# Designing a minibinder for a putative pre-16S rRNA nuclease

The target is a putative bacterial pre-16S rRNA nuclease.

Target sequence: MRILGMDYGRRRLGFAVSDETALIARPLPTYRRSHAPATDLAHVARLTRSLDIHAVVIGLPLHMNGSKGEMAQEVEAFAARLKSEISVPIHFWDERLSSHEAERVLLEGDVKRKDRKLLRDGLAATLILQGYLDHQRQQATPCEPPPADD

Starting binder sequence: NSDDSERNREIKRMIRDLIRSFREFKRRGGTDEEEIQFFLSYMVILIIILRRNGQNDLLRRLLRFFREIFRD

The two are predicted to dock like this:
């Protein structure tokens, strides 16, 4: 049961895909957007079919206070149009924490500022998807807390 | 639980396969910048996952490997 992650941008769409057990996300090549939105939507629809995708997770770039800015509204508009082109559900995932983690890793990996351009937007979709997968697994965990102690 | 154990085994398999694939790419004289960016991005994701899981020995080794790539 594969899940597709997407990072919406005005110039590029970033993609990631899960393994068949929906445990681990891996990156896919970035798609450079066309000037025709219908072409971009068709590309995403083709990916969902060719990869046998069961759900799409799209990053939602909220402000730190949880409000929606212009980009979040663009993402929702794109998703609304995409919904008519695919037969699988679309979920949103909050992006506010994912970019901070990637930047932290780049700093710890001694990728100080010299070579960051190689790693920029390729990470976002995968971080979005992995966060979603981890959340879903926590909700499906069979472990229950012990009964309340008296 | 069994899901966590399965996930950890898959992560280790992914790390081995990624490192092997990257070394083979470099041995063949690979220079395609998009492929290099893909490998490096994939390594960053695995580093994040290892940190979240508290797998510190693998984390340190993968970070060292990642830094060596950028020195070249």
């Amino acid at each position: 049961m594969r899940i597709l992650g997407m990072d919406y941008g005005r110039r590029r769409l970033g993609f990631a895909v899960s393994d068949e057990t929906a445990l681990i996300a891996r990156p896919l090549p970035t798609y450079r957007r066309s000037h025709a939105p219908a072409t971009d939507l068709a590309h995403v629809a083709r990916l969902t079919r060719s990869l046998d995708i069961h759900a799409v997770v799209i990053g939602l770039p909220l402000h730190m206070n949880g409000s929606k800015g212009e980009m979040a509204q663009e993402v929702e508009a794109f998703a609304a149009r995409l919904k008519s082109e695919i037969s699988v559900p679309i979920h949103f995932w909050d992006e506010r924490l994912s970019s901070h983690e990637a930047e932290r890793v780049l700093l710890e990996g001694d990728v100080k500022r010299k070579d960051r351009k190689l790693l920029r937007d390729g990470l976002a979709a995968t971080l979005i998807l992995q966060g979603y997968l981890d959340h879903q697994r926590q909700q499906a965990t069979p472990c229950e807390p012990p009964p309340a102690d008296d | 639980n069994s899901d966590d154990s399965e996930r950890n085994r898959e992560i280790k398999r992914m790390i081995r396969d990624l490192i092997r694939s990257f070394r083979e790419f470099k041995r063949r004289g690979g220079t395609d910048e998009e492929e290099i960016q893909f490998f490096l991005s994939y390594m960053v994701i695995l580093i994040i996952i290892l940190r979240r899981n508290g797998q510190n020995d693998l984390l340190r080794r993968l970070l060292r490997f990642f830094r060596e790539i950028f020195r070249d």

All structures and binding outcomes here are computational predictions, and none has been measured.

## Variant 1

The starting design is the first baseline. Its N56, in helix 3, has no steady target contact. With N56R, would predicted binding suffer?

No, it holds steady, and the baseline stays. The arginine finds no lasting partner either.

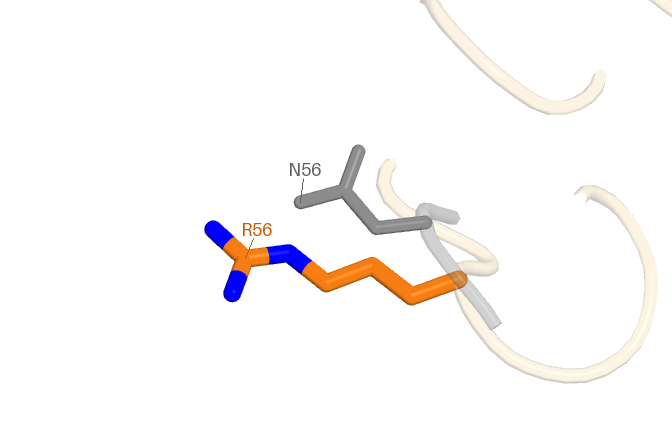
N56R, with no target residue near enough to draw; close-ups show old side chains in gray, new ones in orange and target residues in blue. Here and below, any dashes link polar atoms that lie close in one sampled model; the text follows the consensus of the predictions, so the two can differ.

## Variant 2

In binder helix 2, V44 rests against target V105 and L123, while R51 forms a salt bridge with target E108 near the like-charged R104. Which way, if any, do V44M and R51Q move predicted binding?

Sharply downward, so both are dropped. The model cannot place the binder reliably. Crowding by methionine or loss of the positive charge could be responsible.

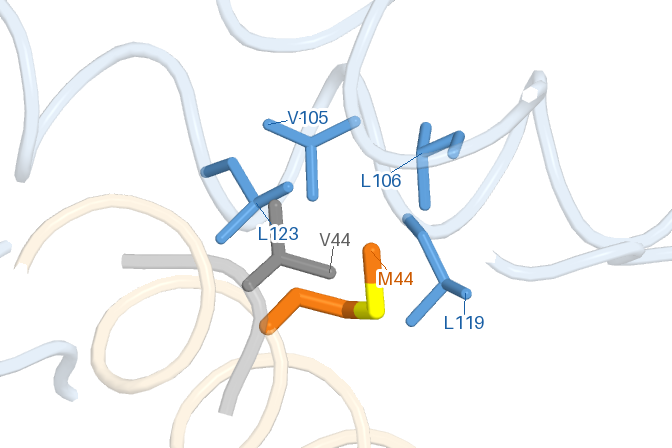
V44M beside target V105, L106, L119 and L123.

## Variant 3

The binder's N1 has no steady contact, and F38 in helix 2 lies against target P27. How does predicted affinity change with N1Q and F38Y?

It holds steady, and neither is kept. Q1 stays free and Y38 still meets P27, so the added hydroxyl seems to offer little.

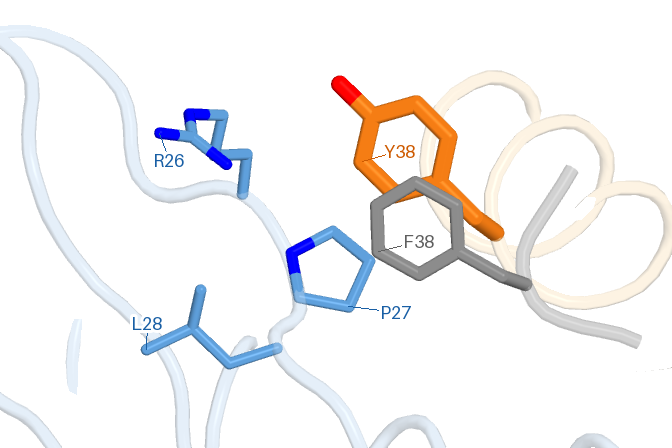
F38Y beside target R26, P27 and L28.

## Variant 4

F70, in binder helix 3, touches target V111, D115 and L119. True or false: F70V weakens predicted binding.

False: it becomes much stronger, and this is the new baseline. Valine retains only V111, and binder Q37 loses its hydrogen bond to the target's L118 backbone. However, binder V44 gains target A102, L63 gains target E108, and R67 forms a salt bridge with target D110. Removing the bulky ring may let the helices settle better.

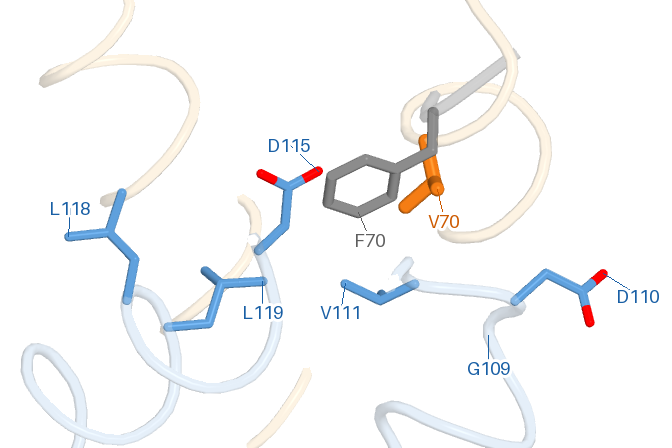
F70V beside target V111, D115 and L119.

## Variant 5

Binder R51 pairs with target E108 and leans on R104, while L63 in helix 3 also touches E108. After R51L and L63Q, is the design predicted to bind worse than the baseline?

Yes, far worse, and both are discarded. L51 only grazes target R104 and V105, and Q63 scarcely reaches E108. Binder D4 gains a salt bridge to target R137, but R67 loses its own to D110. The loosened hold on E108 is a plausible cause.

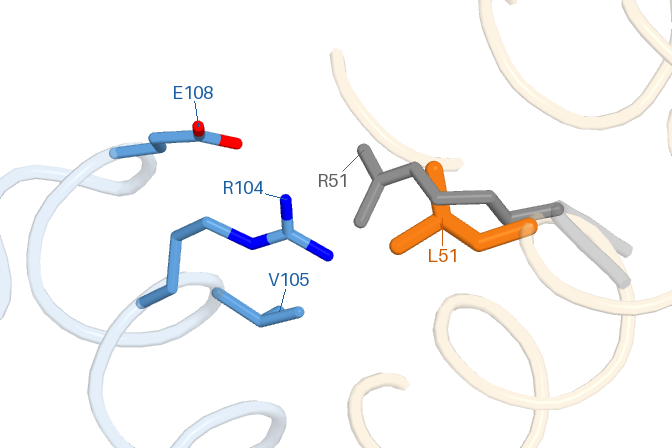
R51L beside target R104, V105 and E108.

## Variant 6

Binder R51 pairs with target E108, and its neighbor R52 with target E101 and D134. Would R51V and R52S hurt predicted binding?

Yes, severely, so the baseline stands. No dependable arrangement of the complex emerges, probably because short, uncharged side chains cannot engage these acidic residues.

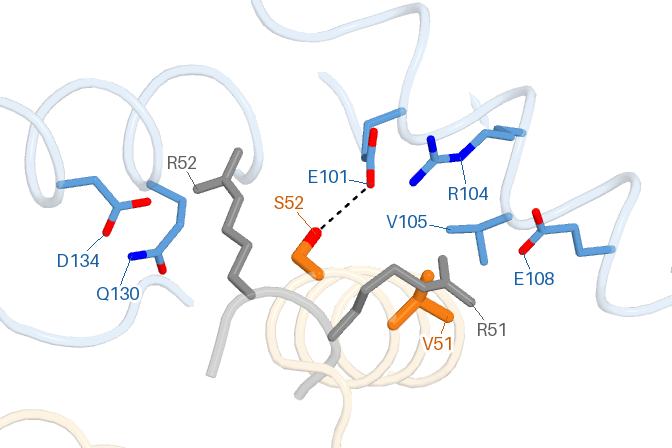
R51V and R52S near target E101, E108 and D134.

## Variant 7

In binder helix 3, F66 touches target G109 and V111. R67 touches G109, hydrogen-bonds to the E108 backbone and pairs with D110. In what direction, if any, do F66Y and R67K shift predicted binding?

Far downward, and neither is adopted. Y66 trades V111 for V105, hydrogen-bonding to its backbone. K67 keeps only G109, and binder L63 leaves E108. The hydroxyl may pull the ring out of position, though its effect is not isolated.

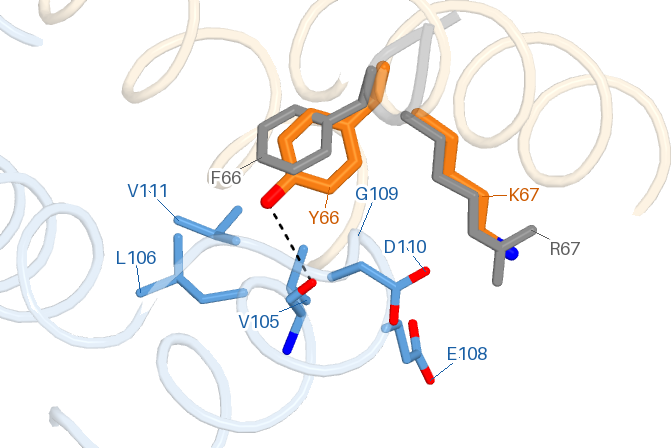
F66Y and R67K beside target V105 and E108 through V111.

## Variant 8

Binder Y42, in helix 2, lies against target R26 and P27, while R67 engages target E108, G109 and D110. What do Y42F and R67T do to predicted affinity?

It falls steeply, so both are rejected. F42 keeps the same partners, T67 retains only G109, and binder Q37 leaves target L118. The missing tyrosine hydroxyl or the short, neutral threonine could matter; the contacts do not settle which.

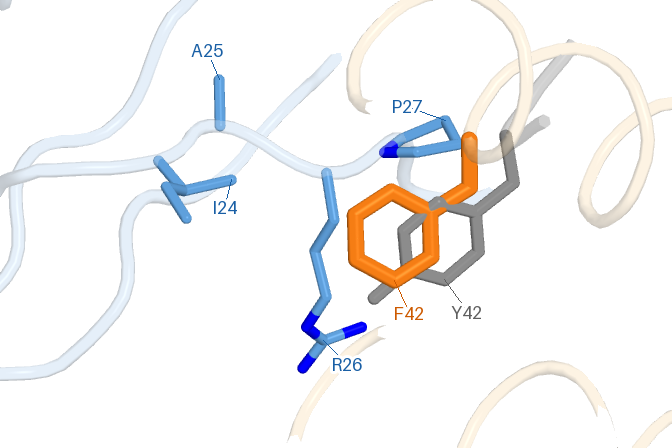
Y42F beside target R26 and P27.

## Variant 9

Binder R52 forms salt bridges with target E101 and D134. True or false: R52K makes a weaker predicted binder.

False: binding barely shifts, and the baseline keeps arginine. Lysine preserves these bridges, although binder Q37 slips off target L118. A long, positive side chain appears sufficient here.

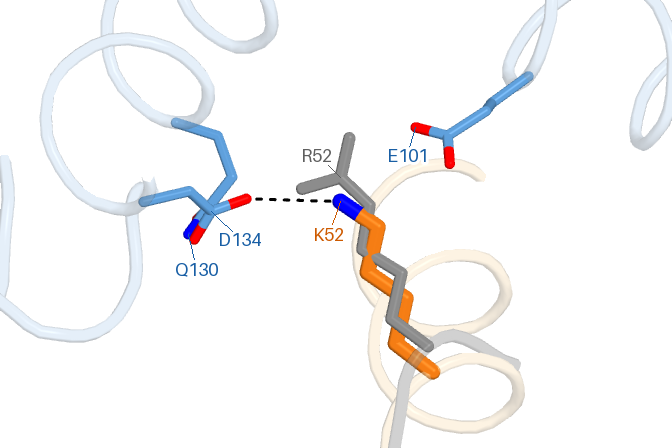
R52K beside target E101, Q130 and D134.

## Variant 10

M14, in binder helix 1, touches target I24, and R51 contacts target R104 and E108. With M14I and R51M, is predicted binding worse than the baseline's?

Yes, much worse, and both are dropped. I14 still meets I24, whereas M51 merely brushes target V105. Methionine is long but uncharged, so the lost salt bridge is the likelier cause.

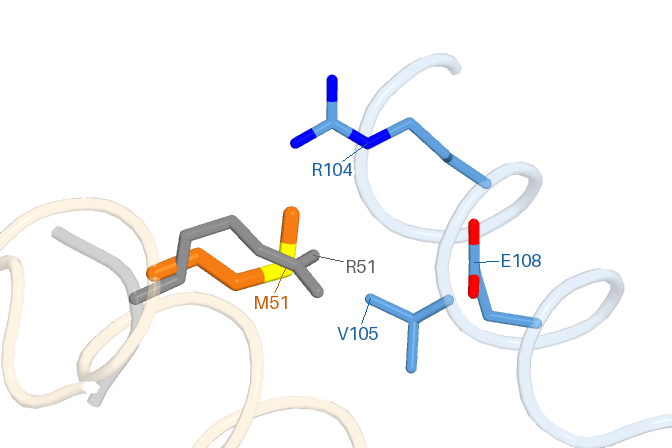
R51M beside target R104, V105 and E108.

## Variant 11

D17, in binder helix 1, has no lasting target contact. If D17R reverses its charge, does predicted binding suffer?

No, it stays about level, and the baseline is unchanged. R17 is also unpartnered, which probably explains why the charge matters so little.

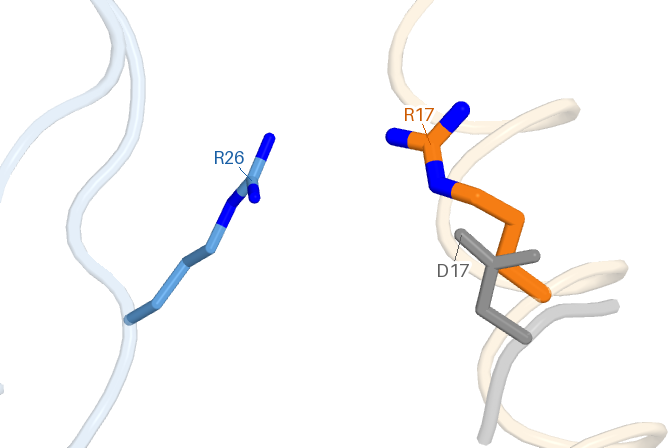
D17R with target R26 nearby.

## Variant 12

Binder F38 touches target P27, and R67 engages target E108, G109 and D110. Which way, if any, do F38R and R67K move predicted binding?

Upward, and the pair enters the baseline. R38 extends along target P27, L28 and P29, while K67 keeps only G109. Binder E10, M14 and I45 gain target L23, D19 and Q130, respectively. Arginine's reach may outweigh the lost polar bonds, though neither substitution is tested alone. The shared R67K also casts more suspicion on F66Y in variant 7.

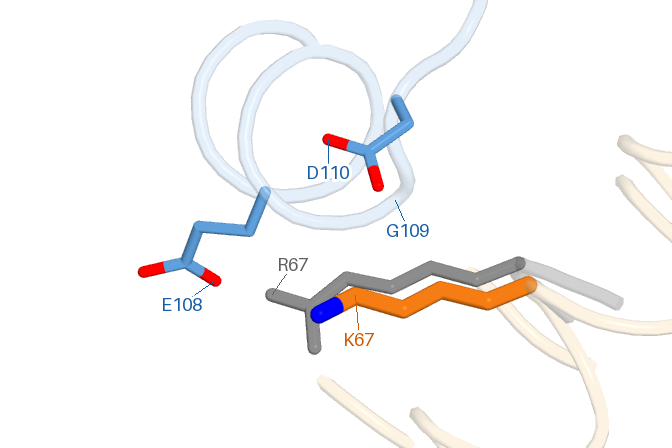
R67K beside target E108, G109 and D110.

## Variant 13

L46, in binder helix 2, rests on target I24, and L63 on target E108. How does predicted affinity respond to L46S and L63I?

It drops sharply, so neither is kept. Both new residues make only glancing contact with those partners, although binder I11 gains target L23. Serine probably leaves a hydrophobic gap, and isoleucine's earlier branching may reduce its reach.

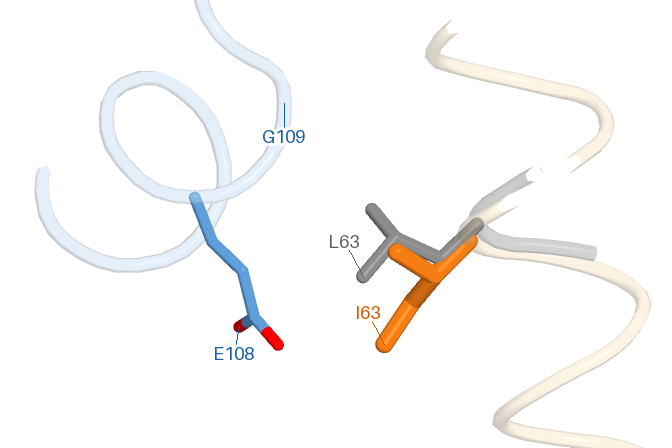
L63I beside target E108 and G109.

## Variant 14

I45, in binder helix 2, nestles among target L123, T126, L127 and Q130, while L63 touches target E108. True or false: I45V and L63N weaken predicted binding.

True, by a wide margin, and the baseline stands. V45 reaches only T126, N63 has no steady partner, and binder E10 and M14 lose target L23 and D19. Both substitutions remove nonpolar surface, so either may loosen the fit.

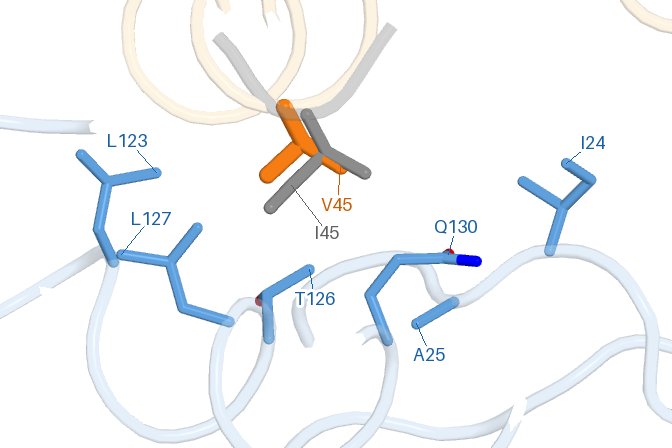
I45V near target L123, T126, L127 and Q130.

## Variant 15

Binder R51 and L63 both contact target E108, and R51 also touches R104. Do R51M and L63D give a worse predicted binder than the baseline?

Yes, a far worse one, and it is discarded. M51 only skims target V105, and D63 holds nothing steadily. Binder E10, Q37 and I45 lose target L23, L119 and Q130, respectively. Removing a positive charge and adding a negative one likely disfavors the acidic E108.

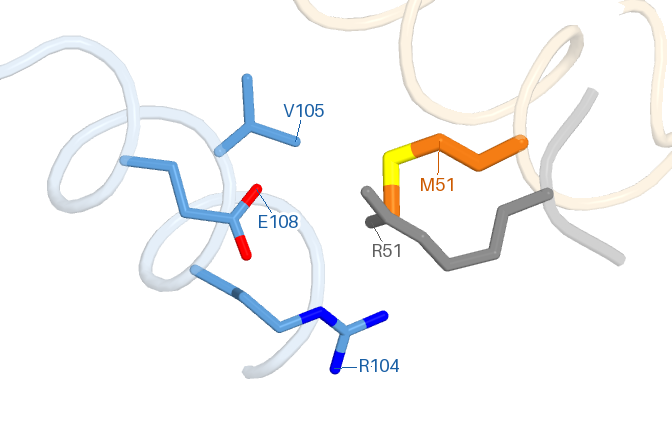
R51M near target R104, V105 and E108.

## Variant 16

In binder helix 2, I47 touches target V105, and R51 meets target R104 and E108. Would predicted binding suffer from I47M and R51G?

Yes, greatly, so both are rejected. M47 keeps V105, but G51 has no stable contact, and binder R7 leaves target R137. Glycine removes the salt bridge and may also destabilize the helix.

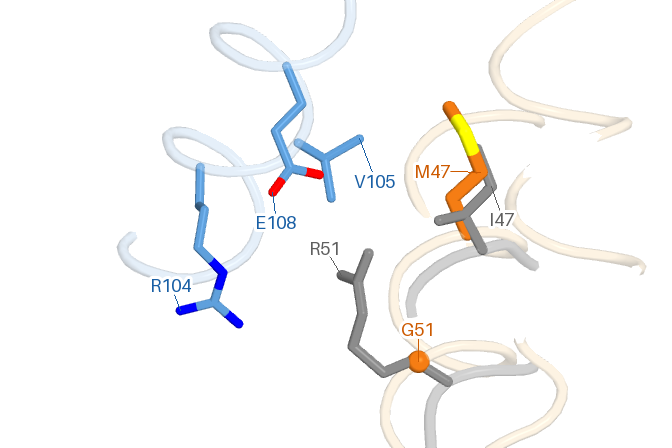
R51G and I47M beside target R104, V105 and E108.

## Variant 17

Binder R38 spans target P27, L28 and P29, while I48 in helix 2 touches target E101 and A102. In what direction, if any, do R38Y and I48V move predicted binding?

Steeply downward, and neither is retained. Y38 keeps only P27, and V48 only E101. The contacts that binder E10, M14 and I45 gained in variant 12 vanish, although R7 now leans on target I24 and R52 on E101. Reduced reach at either position may explain the decline.

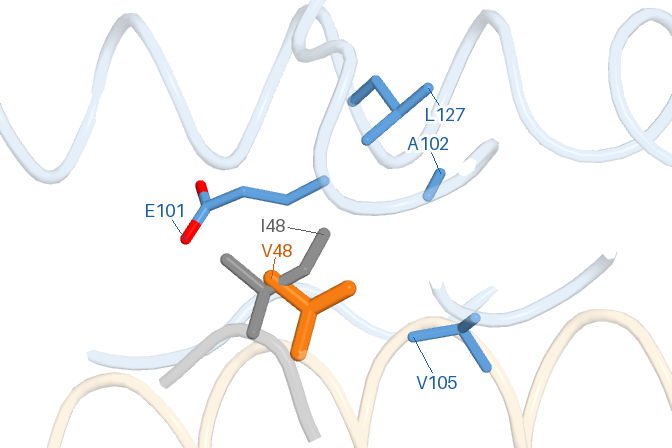
I48V near target E101, A102, V105 and L127.

## Variant 18

In binder helix 2, S41 touches target L123, and I48 touches target E101 and A102. How do S41I and I48M affect predicted affinity?

It rises, and both join the baseline. I41 contacts target P27, G122, L123 and T126, while M48 adds L127 to the existing partners. Binder I45 gives up target L123, and I49 gives up Q130. The added nonpolar bulk and reach probably fill spare space, though the credit cannot be divided.

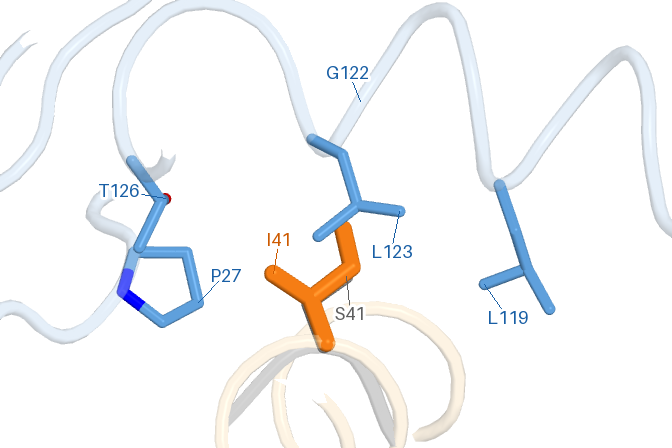
S41I among target P27, G122, L123 and T126.

## What the predictions favor

The best design is variant 18, carrying F38R, S41I, I48M, R67K and F70V. It is predicted to bind far better than the start, with a confidently modelled interface.

Final binder sequence: NSDDSERNREIKRMIRDLIRSFREFKRRGGTDEEEIQRFLIYMVILIMILRRNGQNDLLRRLLRFFKEIVRD

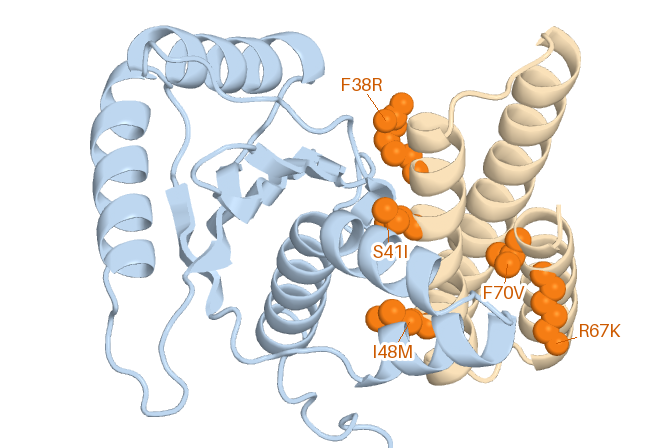
The final complex, with the target pale blue, the binder pale orange and side chains that differ from the start as orange spheres.

Binder helix 2 carries most of the interface. The predictions favor nonpolar side chains there: I41, V44, I45 and M48 cover the target surface around A102, V105, L123, T126 and L127, while L46 and I49 meet target I24. The long R38 and aromatic Y42 flank target P27.

Positive charge is favored opposite the target's acidic residues. Binder R51 pairs with target E108, and every variant replacing it fares far worse, though each carries another substitution. Position 52 accepts arginine or lysine against target E101 and D134.

In helix 3, the predictions favor L63 against target E108, F66 against G109 and V111, and a small valine at 70, the only gain traced to a single substitution. Changes at binder positions 17 and 56, which lack steady contacts, make little difference.

The predictions argue against a neutral residue at 51 and phenylalanine at 70. Less certainly, since the evidence comes from paired substitutions, they discourage shortening 45, 46 or 48, replacing L63, or putting tyrosine at 66.